# Editing a minibinder against a DUF5615 domain-containing protein

The target was a DUF5615 domain-containing protein from the Patescibacteria group.

Target sequence, possibly a single domain: MKFIADENLGIRVPKYLKSLGFDIVAVKEIAQGRLDADILDIANKEQRILITLDKDFGELVFKQKLIHSGVILLRLKDESVENKEKVLLRELKSKKKFENKFTVISDPKKGRITSQ

Starting binder: SRKKRIKALKKLKKKLDKLDSNGDDVEEIMISYLKALLNFADAFIGSEEVEELNELLEEFYDAFQKSRETKDWSPAIKVVRKILEKLIKLFEKQ

Predicted starting complex, target first:
């Protein structure tokens, strides 16, 4: 599976995942000096699944009909870099399929909080 | 406030019930509903109810894509109505 990370993920999360062998590109690294249309063309041509945060979701996913490979929407209470890395690594290592799907990921359920 | 949120959600539901599913602007209206629903659903991030809301949002995406292809917006409208009703119930329980 190939991924593209929205600018709201910054550069640290995609770099971490790339260092672990995931095929992921960061919009923030490829957008410098490029038009938004060029970035979306790259995503579509390479069939990359978009990873994005909640507040940019409505414009990127629905208005930009060019991203058909799938979407992962993160809706996190803890938006720290460390938690984003932890959540994404767990989900991307899972047996879940993200291609051609819209997947919404949140922090673990209350019952998954470690008791002492 | 919770009362203001319930009132706003009921107004959105009433407006949805009056929507002409054959109107030229239905797609843009559905996008505006998604943005509003995500904002209301943010109140439940970290709660046990968030997973059901996330599943409904996934269902809406699928219905939206199907409706865009078929030009039949009834499936997307039905899912938006489900989400509105779920949110109203959740805020009423708070």

All structures and binding outcomes here were predicted by computation, and none was measured.

## Step 1: positions 38 and 50

Leu38Phe in binder helix 2 and Val50Glu in helix 3 were predicted to diminish binding, so the starting sequence remained the working design. Leucine had only grazed the target's Leu73 and Arg75, while phenylalanine rested against both and reached its Phe102. Position 50 stayed against target Ser106. The contacts did not explain the decline.

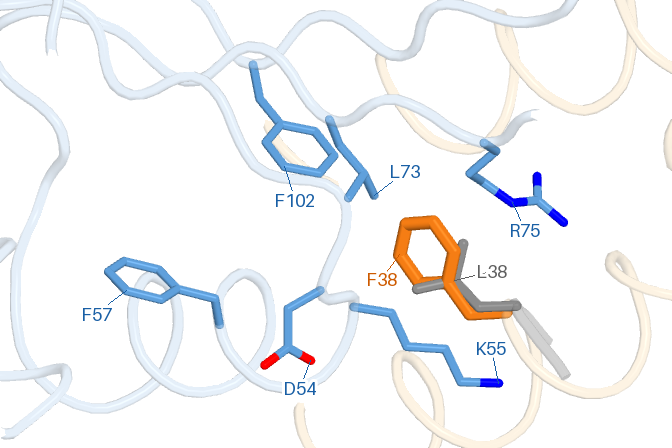
Leu38Phe near target Leu73, Arg75 and Phe102, with the old side chain gray, the new one orange and target residues blue. Throughout, dashed lines are the polar contacts of just the one model drawn; the discussion ignores those that don't recur across predictions.

## Step 2: positions 27, 28, 42 and 61

Glu27Gln, Glu28Ser, Asp42Arg and Tyr61Asp were computed to be highly unfavorable. The variant could not be placed reliably on the target. Previously, Asp42 had formed a salt bridge with target Arg75, and Tyr61 had covered target Val61, Phe62 and Phe102. Reversing the first charge and putting an acid on that hydrophobic patch were both plausible causes.

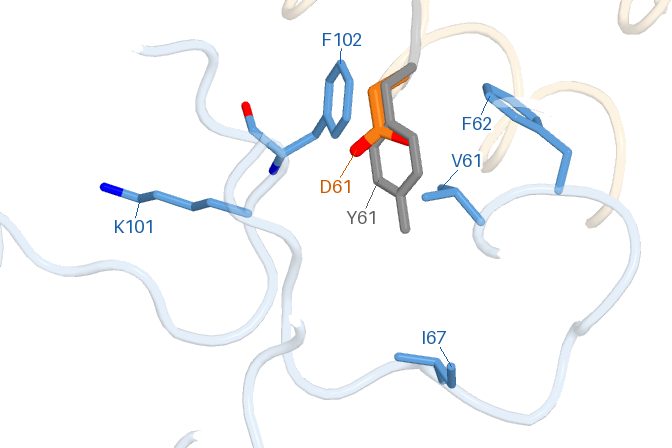
Tyr61Asp, overlaid on the earlier pose, beside target Val61, Phe62 and Phe102.

## Step 3: positions 38 and 50

With Leu38Met and Val50Ile, the binder was predicted to bind more tightly and became the working design. Met38 lay against target Lys55, and its backbone hydrogen-bonded to target Arg75. Ile50 kept the contact with target Ser106, while binder Leu34 gained one with target Glu59. Helix 2 may have settled more closely, though neither edit was tested alone.

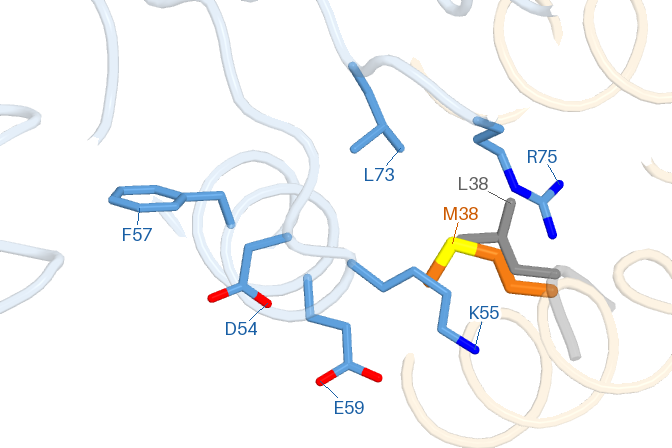
Leu38Met with target Lys55, Glu59, Leu73 and Arg75.

## Step 4: positions 38 and 41

Met38Leu and Ala41Thr, both in helix 2, were predicted to boost binding and were carried forward. The restored leucine kept both of methionine's interactions, so these had not required methionine. Alanine had only brushed target Arg75, whereas threonine hydrogen-bonded to it, making the new hydroxyl a plausible contributor. Binder Tyr61 also reached target Lys101.

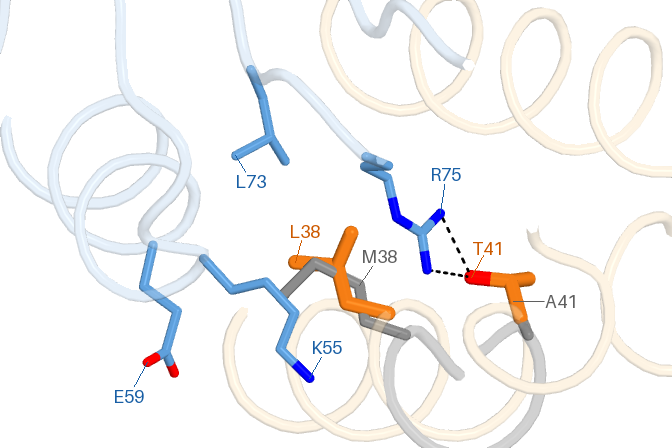
Met38Leu and Ala41Thr near target Lys55 and Arg75.

## Step 5: positions 41, 50, 60 and 62

Thr41Val, Ile50Val, Phe60Leu and Asp62Glu gave a variant far inferior by the score. Valine resembles threonine in shape but lacks its hydroxyl, and the hydrogen bond from position 41 to target Arg75 vanished, along with those from binder Leu38 and Asn54. Leu60 also made less contact with target Phe62 than the ring had. These losses probably mattered more than the edits at 50 and 62, where the contact pattern was unchanged.

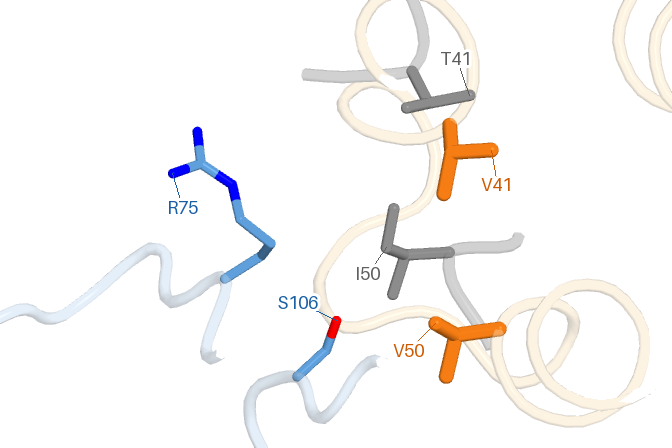
Ile50Val and Thr41Val with target Arg75 and Ser106.

## Step 6: positions 54 and 58

Asn54Phe and Glu58Val in helix 3 were predicted to diminish binding sharply. Asn54 had hydrogen-bonded to target Arg75 and Ser106, and Glu58 to the backbone of target Val104. Their replacements offered only packing, and the binder shifted. This stretch of target strand appeared to favor polar partners.

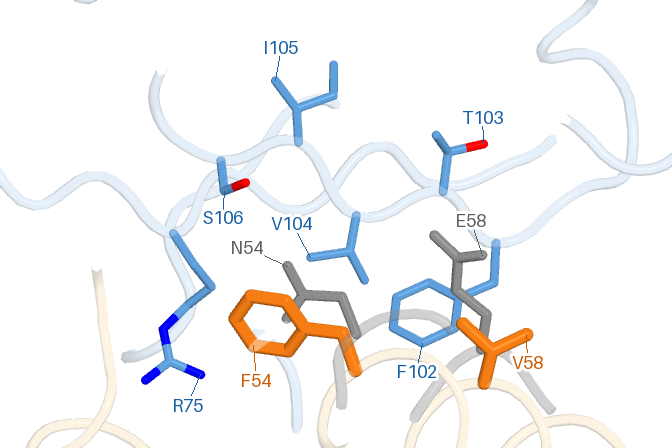
Asn54Phe and Glu58Val beside target Arg75, Phe102, Val104 and Ser106.

## Step 7: positions 42 and 54

Asp42Asn with Asn54Asp was about level by the score and was not kept. Position 42 gave up salt bridges to target Lys55 and Arg75, while Asp54 formed one to that arginine and hydrogen-bonded to target Ser106. The negative charge had effectively moved from helix 2 to helix 3, and the gains may have offset the losses.

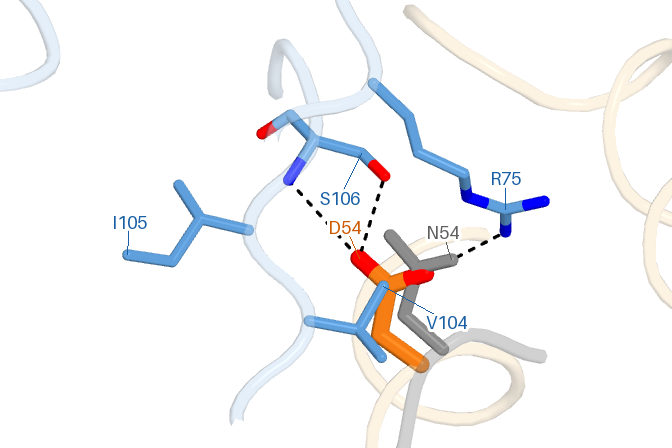
Asn54Asp with target Arg75, Val104 and Ser106.

## Step 8: positions 42, 57, 64 and 68

The binder carrying Asp42Glu, Leu57Gln, Phe64Trp and Arg68Val was predicted to bind much more weakly. The longer acid at 42 still paired with target Lys55 but not Arg75, which also lost its hydrogen bond from binder Asn54. Val68 could not repeat arginine's hydrogen bond to the backbone of target Phe62, although Trp64 supplied one. Position 57 remained marginal. Poorer engagement of Arg75 was one likely cost.

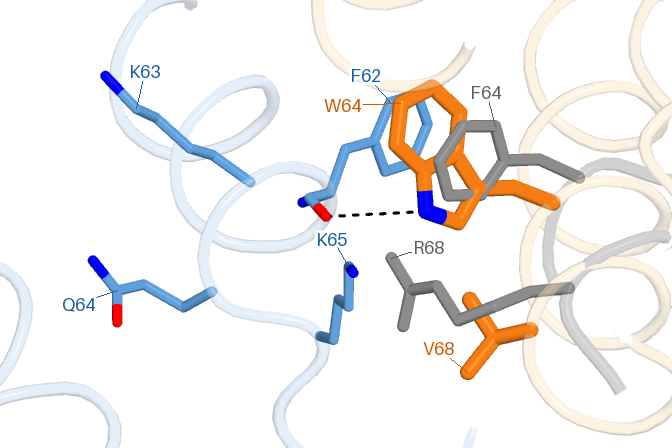
Arg68Val and Phe64Trp near target Phe62 and Lys65.

## Step 9: positions 57 and 61

Leu57Met and Tyr61Phe in helix 3 were computed to be unfavorable. Met57 lost leucine's light contacts, and Phe61 held target Phe62 and Phe102 but no longer reached its Val61 or Lys101. The binder moved, and helix 2 lost contacts with target Glu59. Either edit could have prompted the shift.

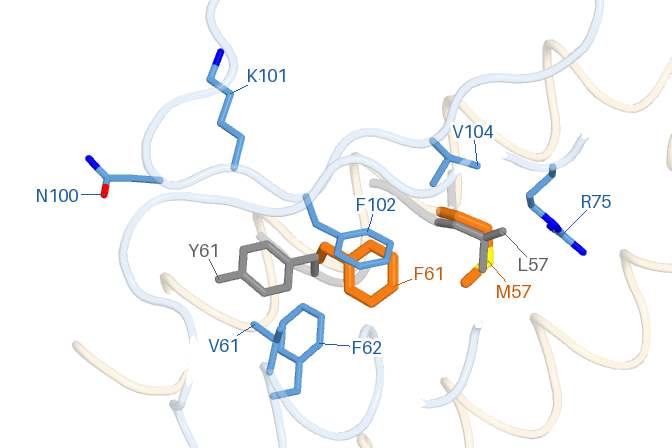
Tyr61Phe and Leu57Met with target Val61, Phe62, Arg75 and Phe102.

## Step 10: positions 46, 51, 58 and 61

Together, Gly46Asp, Glu51Phe, Glu58Thr and Tyr61Phe were far inferior by the score. In the binder's loop, Asp46 gained a salt bridge to target Lys77 as Ile45 lost contact with that lysine. Phe51 reached target Pro108. Thr58 kept the hydrogen bond to the target's Val104 backbone but left its Thr103, and Phe61 again missed target Val61 and Lys101. The new peripheral contacts apparently did not repay these losses.

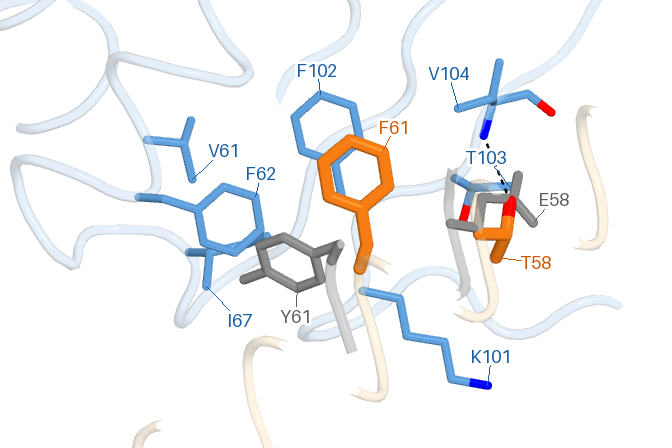
Tyr61Phe and Glu58Thr beside target Phe62, Phe102, Thr103 and Val104.

## Step 11: positions 34, 50, 54 and 65

Leu34Phe, Ile50Glu, Asn54Ala and Gln65Met were predicted to diminish binding greatly. Phe34 in helix 2 added a contact with target Phe102, Glu50 stayed on target Ser106, and position 65 remained at the fringe. Ala54, however, could not make asparagine's hydrogen bonds to target Arg75 and Ser106. That was the clearest loss, though its share of the cost was not isolated.

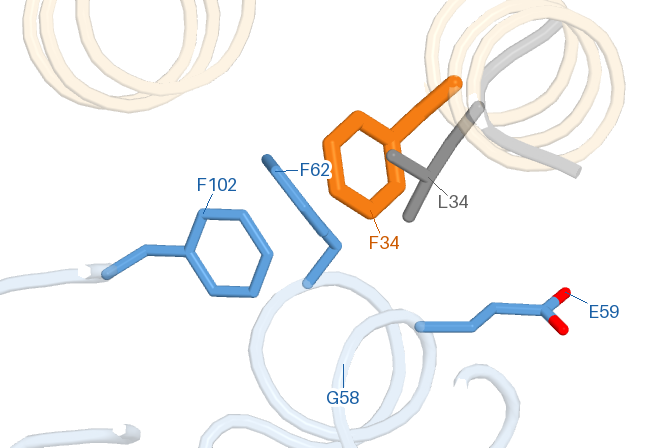
Leu34Phe with target Glu59, Phe62 and Phe102.

## Step 12: positions 58 and 68

After Glu58Val and Arg68Leu, the binder was predicted to bind more weakly. Val58 found contacts with target Val104, Ile113 and Ser115, while Leu68 only skimmed target Phe62. Both original side chains had hydrogen-bonded to the target's backbone, which hydrocarbon side chains cannot do, and this probably outweighed the new packing.

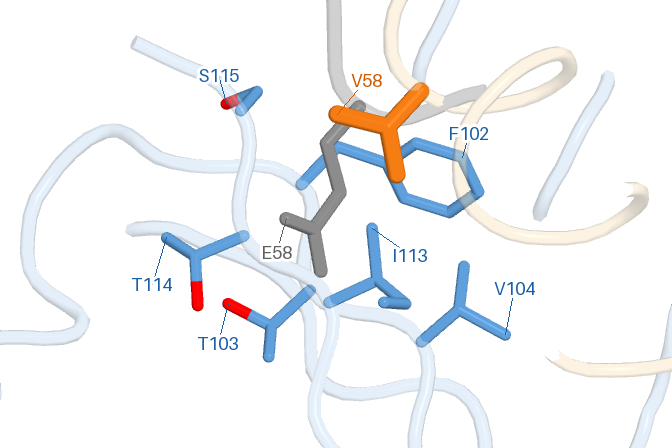
Glu58Val near target Thr103, Val104, Ile113 and Ser115.

## Step 13: positions 60 and 64

Phe60Leu and Phe64Asp in helix 3 were computed to be strongly unfavorable. Both positions still touched target Phe62, but with a smaller aliphatic group and a carboxylate in place of two rings. Shielding a charge from water beside a hydrophobic ring is costly, which may account for part of the drop. Contacts with target Lys55, Glu59 and Lys101 were also lost elsewhere.

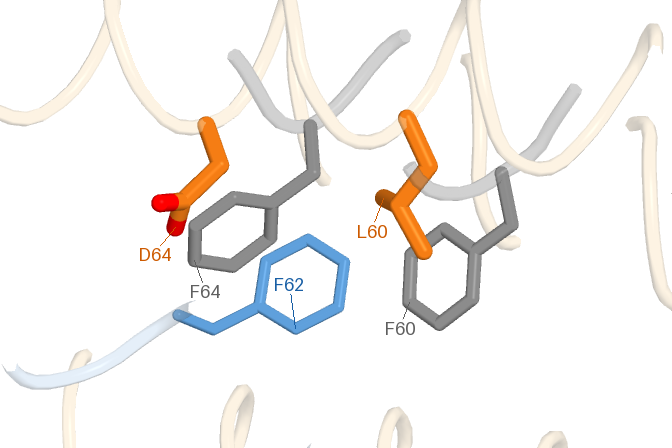
Phe64Asp and Phe60Leu around target Phe62.

## Step 14: positions 61 and 64

Tyr61Asp and Phe64Tyr left the binder far inferior by the score. Of tyrosine's target partners Val61, Phe62, Lys101 and Phe102, Asp61 retained only Phe62. Tyr64 added a hydrogen bond to that residue's backbone, but the binder repositioned and its Leu38 lost target Lys55 and Arg75. As in step 2, a short acid seemed ill suited to the hydrophobic patch.

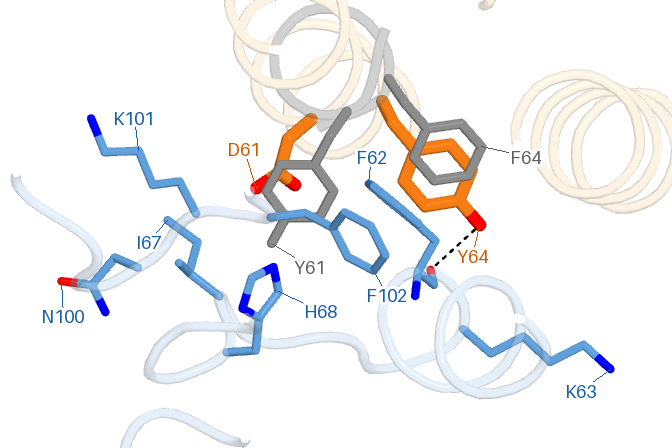
Tyr61Asp and Phe64Tyr with target Phe62, Lys101 and Phe102.

## Step 15: positions 35, 42, 51 and 68

Lys35Phe, Asp42Glu, Glu51Lys and Arg68Phe were predicted to diminish binding. Glu42 again paired with target Lys55 but missed Arg75, suggesting that the acid's length mattered. Phe68 lay against target Leu66, giving up arginine's hydrogen bond to the target backbone. Phe35 still touched target Glu59 but offered no complementary charge, and Lys51 made no lasting contact.

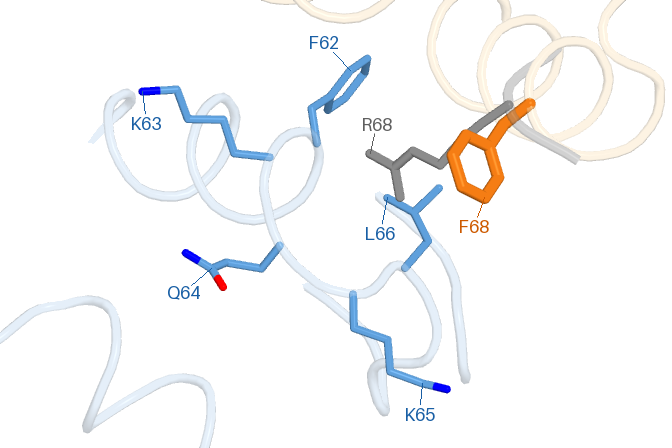
Arg68Phe near target Phe62, Lys65 and Leu66.

## Step 16: positions 34, 50, 60 and 61

Leu34Val, Ile50Leu, Phe60Tyr and Tyr61Phe were superior by the score, and all entered the working design. Val34 and Tyr60 preserved their predecessors' contacts. Leu50 reached target Arg75 as well as Ser106, although binder Asn54 lost its bond to that arginine. Phe61 kept all of tyrosine's partners and added target His68. The same edit had covered less in steps 9 and 10, so its fit seemed to depend on the accompanying changes.

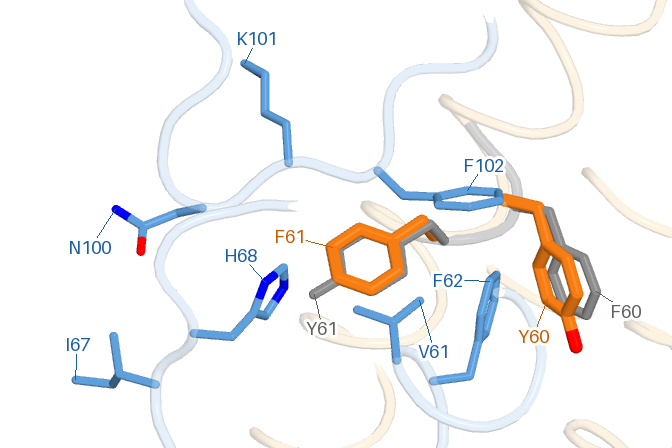
Tyr61Phe and Phe60Tyr with target Val61, Phe62, His68 and Phe102.

## Step 17: positions 58 and 61

With Glu58Asn and Phe61Glu, the binder was predicted to bind far more weakly. The shorter Asn58 hydrogen-bonded to the target's backbone at Phe102 instead of Val104. Glu61 gained a hydrogen bond to target His68 but lost the ring's contacts with target Lys101 and Phe102. The polar bond was probably poor compensation for placing a charge on the hydrophobic patch.

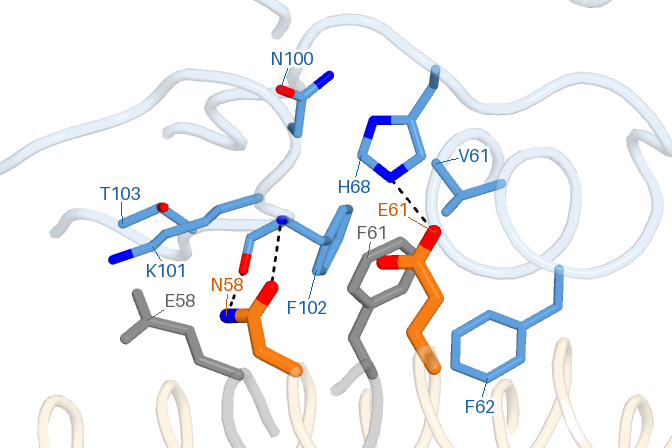
Phe61Glu and Glu58Asn beside target Phe62, His68, Lys101 and Phe102.

## Step 18: positions 45, 48, 58 and 60

Ile45Thr, Glu48Asp, Glu58Asn and Tyr60Leu were computed to be unfavorable. In the loop, Ile45 had lain across target Arg75, Leu76 and Lys77, whereas threonine touched target Asp107 and Asp48 had no stable partner. Asn58 again bonded to the backbone of target Phe102, and Leu60 stayed on target Phe62. The binder shifted and lost the bonds from Asn39 and Asp42 to target Lys55, perhaps partly because isoleucine had anchored the loop.

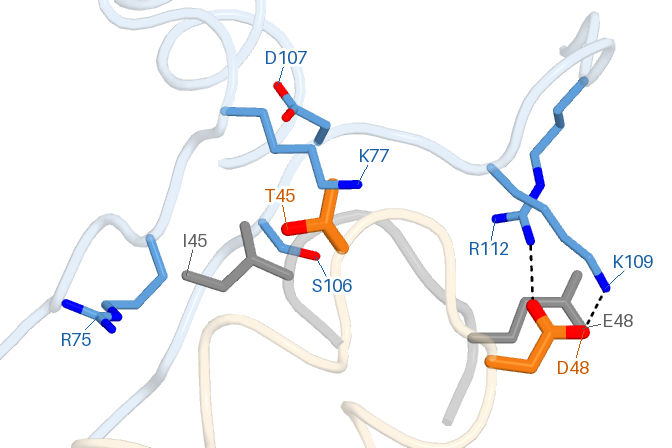
Ile45Thr and Glu48Asp near target Arg75, Lys77 and Asp107, with the old binder overlaid on the new pose.

## Step 19: positions 27 and 31

Glu27Lys and Ile31His in helix 2 were predicted to diminish binding substantially. His31 kept isoleucine's contacts with target Glu59 and Lys63 and added hydrogen bonds to their backbone, but Lys27 brought a positive charge close to target Lys65. Binder Arg68 also lost its bonds to the backbone of target Lys63 and Gln64. Repulsion and these losses may have outweighed the gains.

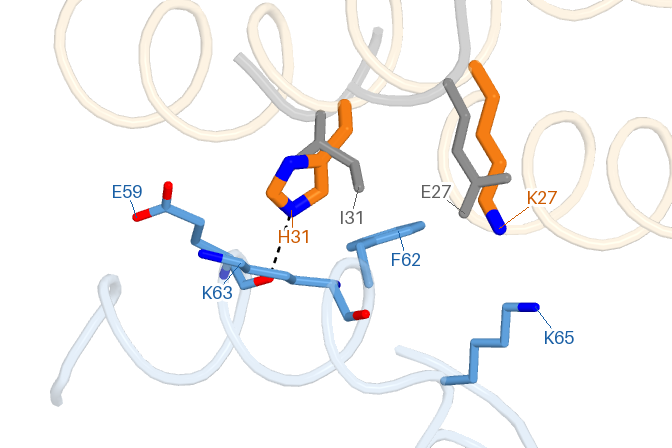
Ile31His and Glu27Lys with target Glu59, Phe62, Lys63 and Lys65.

## The resulting design

The best design overall came from step 16 and was far superior to the start by the score. It carried Leu34Val, Ala41Thr, Val50Leu, Phe60Tyr and Tyr61Phe, and its interface was predicted with confidence.

Final binder: SRKKRIKALKKLKKKLDKLDSNGDDVEEIMISYVKALLNFTDAFIGSEELEELNELLEEYFDAFQKSRETKDWSPAIKVVRKILEKLIKLFEKQ

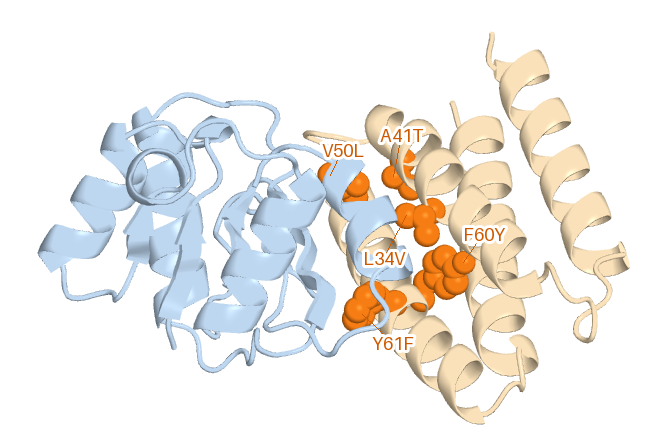
The final complex, with the target pale blue, the binder pale orange and side chains that differ from the start as orange spheres.

## What this target wants from a binder

The predictions favored aromatic side chains at binder positions 60, 61 and 64 around target Phe62, with position 61 also covering target Val61 and Phe102. Aliphatic residues at binder positions 31 and 34 completed that side of the interface.

Around target Lys55 and Arg75, they favored short polar partners, namely a hydroxyl at binder position 41 and aspartate at 42, supported by the binder's Asn39 and by packing from Leu38, Ile45 and Leu50. Along helix 3, they favored hydrogen bonds from Asn54 to target Ser106, from Glu58 to the backbone of target Val104, and from Arg68 to the backbone of target Phe62 through Gln64. Aspartate at 54 was tolerated when paired with asparagine at 42.

The predictions argued against acids at binder positions 61 or 64, hydrophobic replacements at 54, 58 or 68, a longer or positive side chain at 42, and lysine at 27. Because the edits came in groups, these preferences remained inferences. New contacts generally did not improve predicted binding when they came at the expense of the aromatic cluster or the established polar bonds.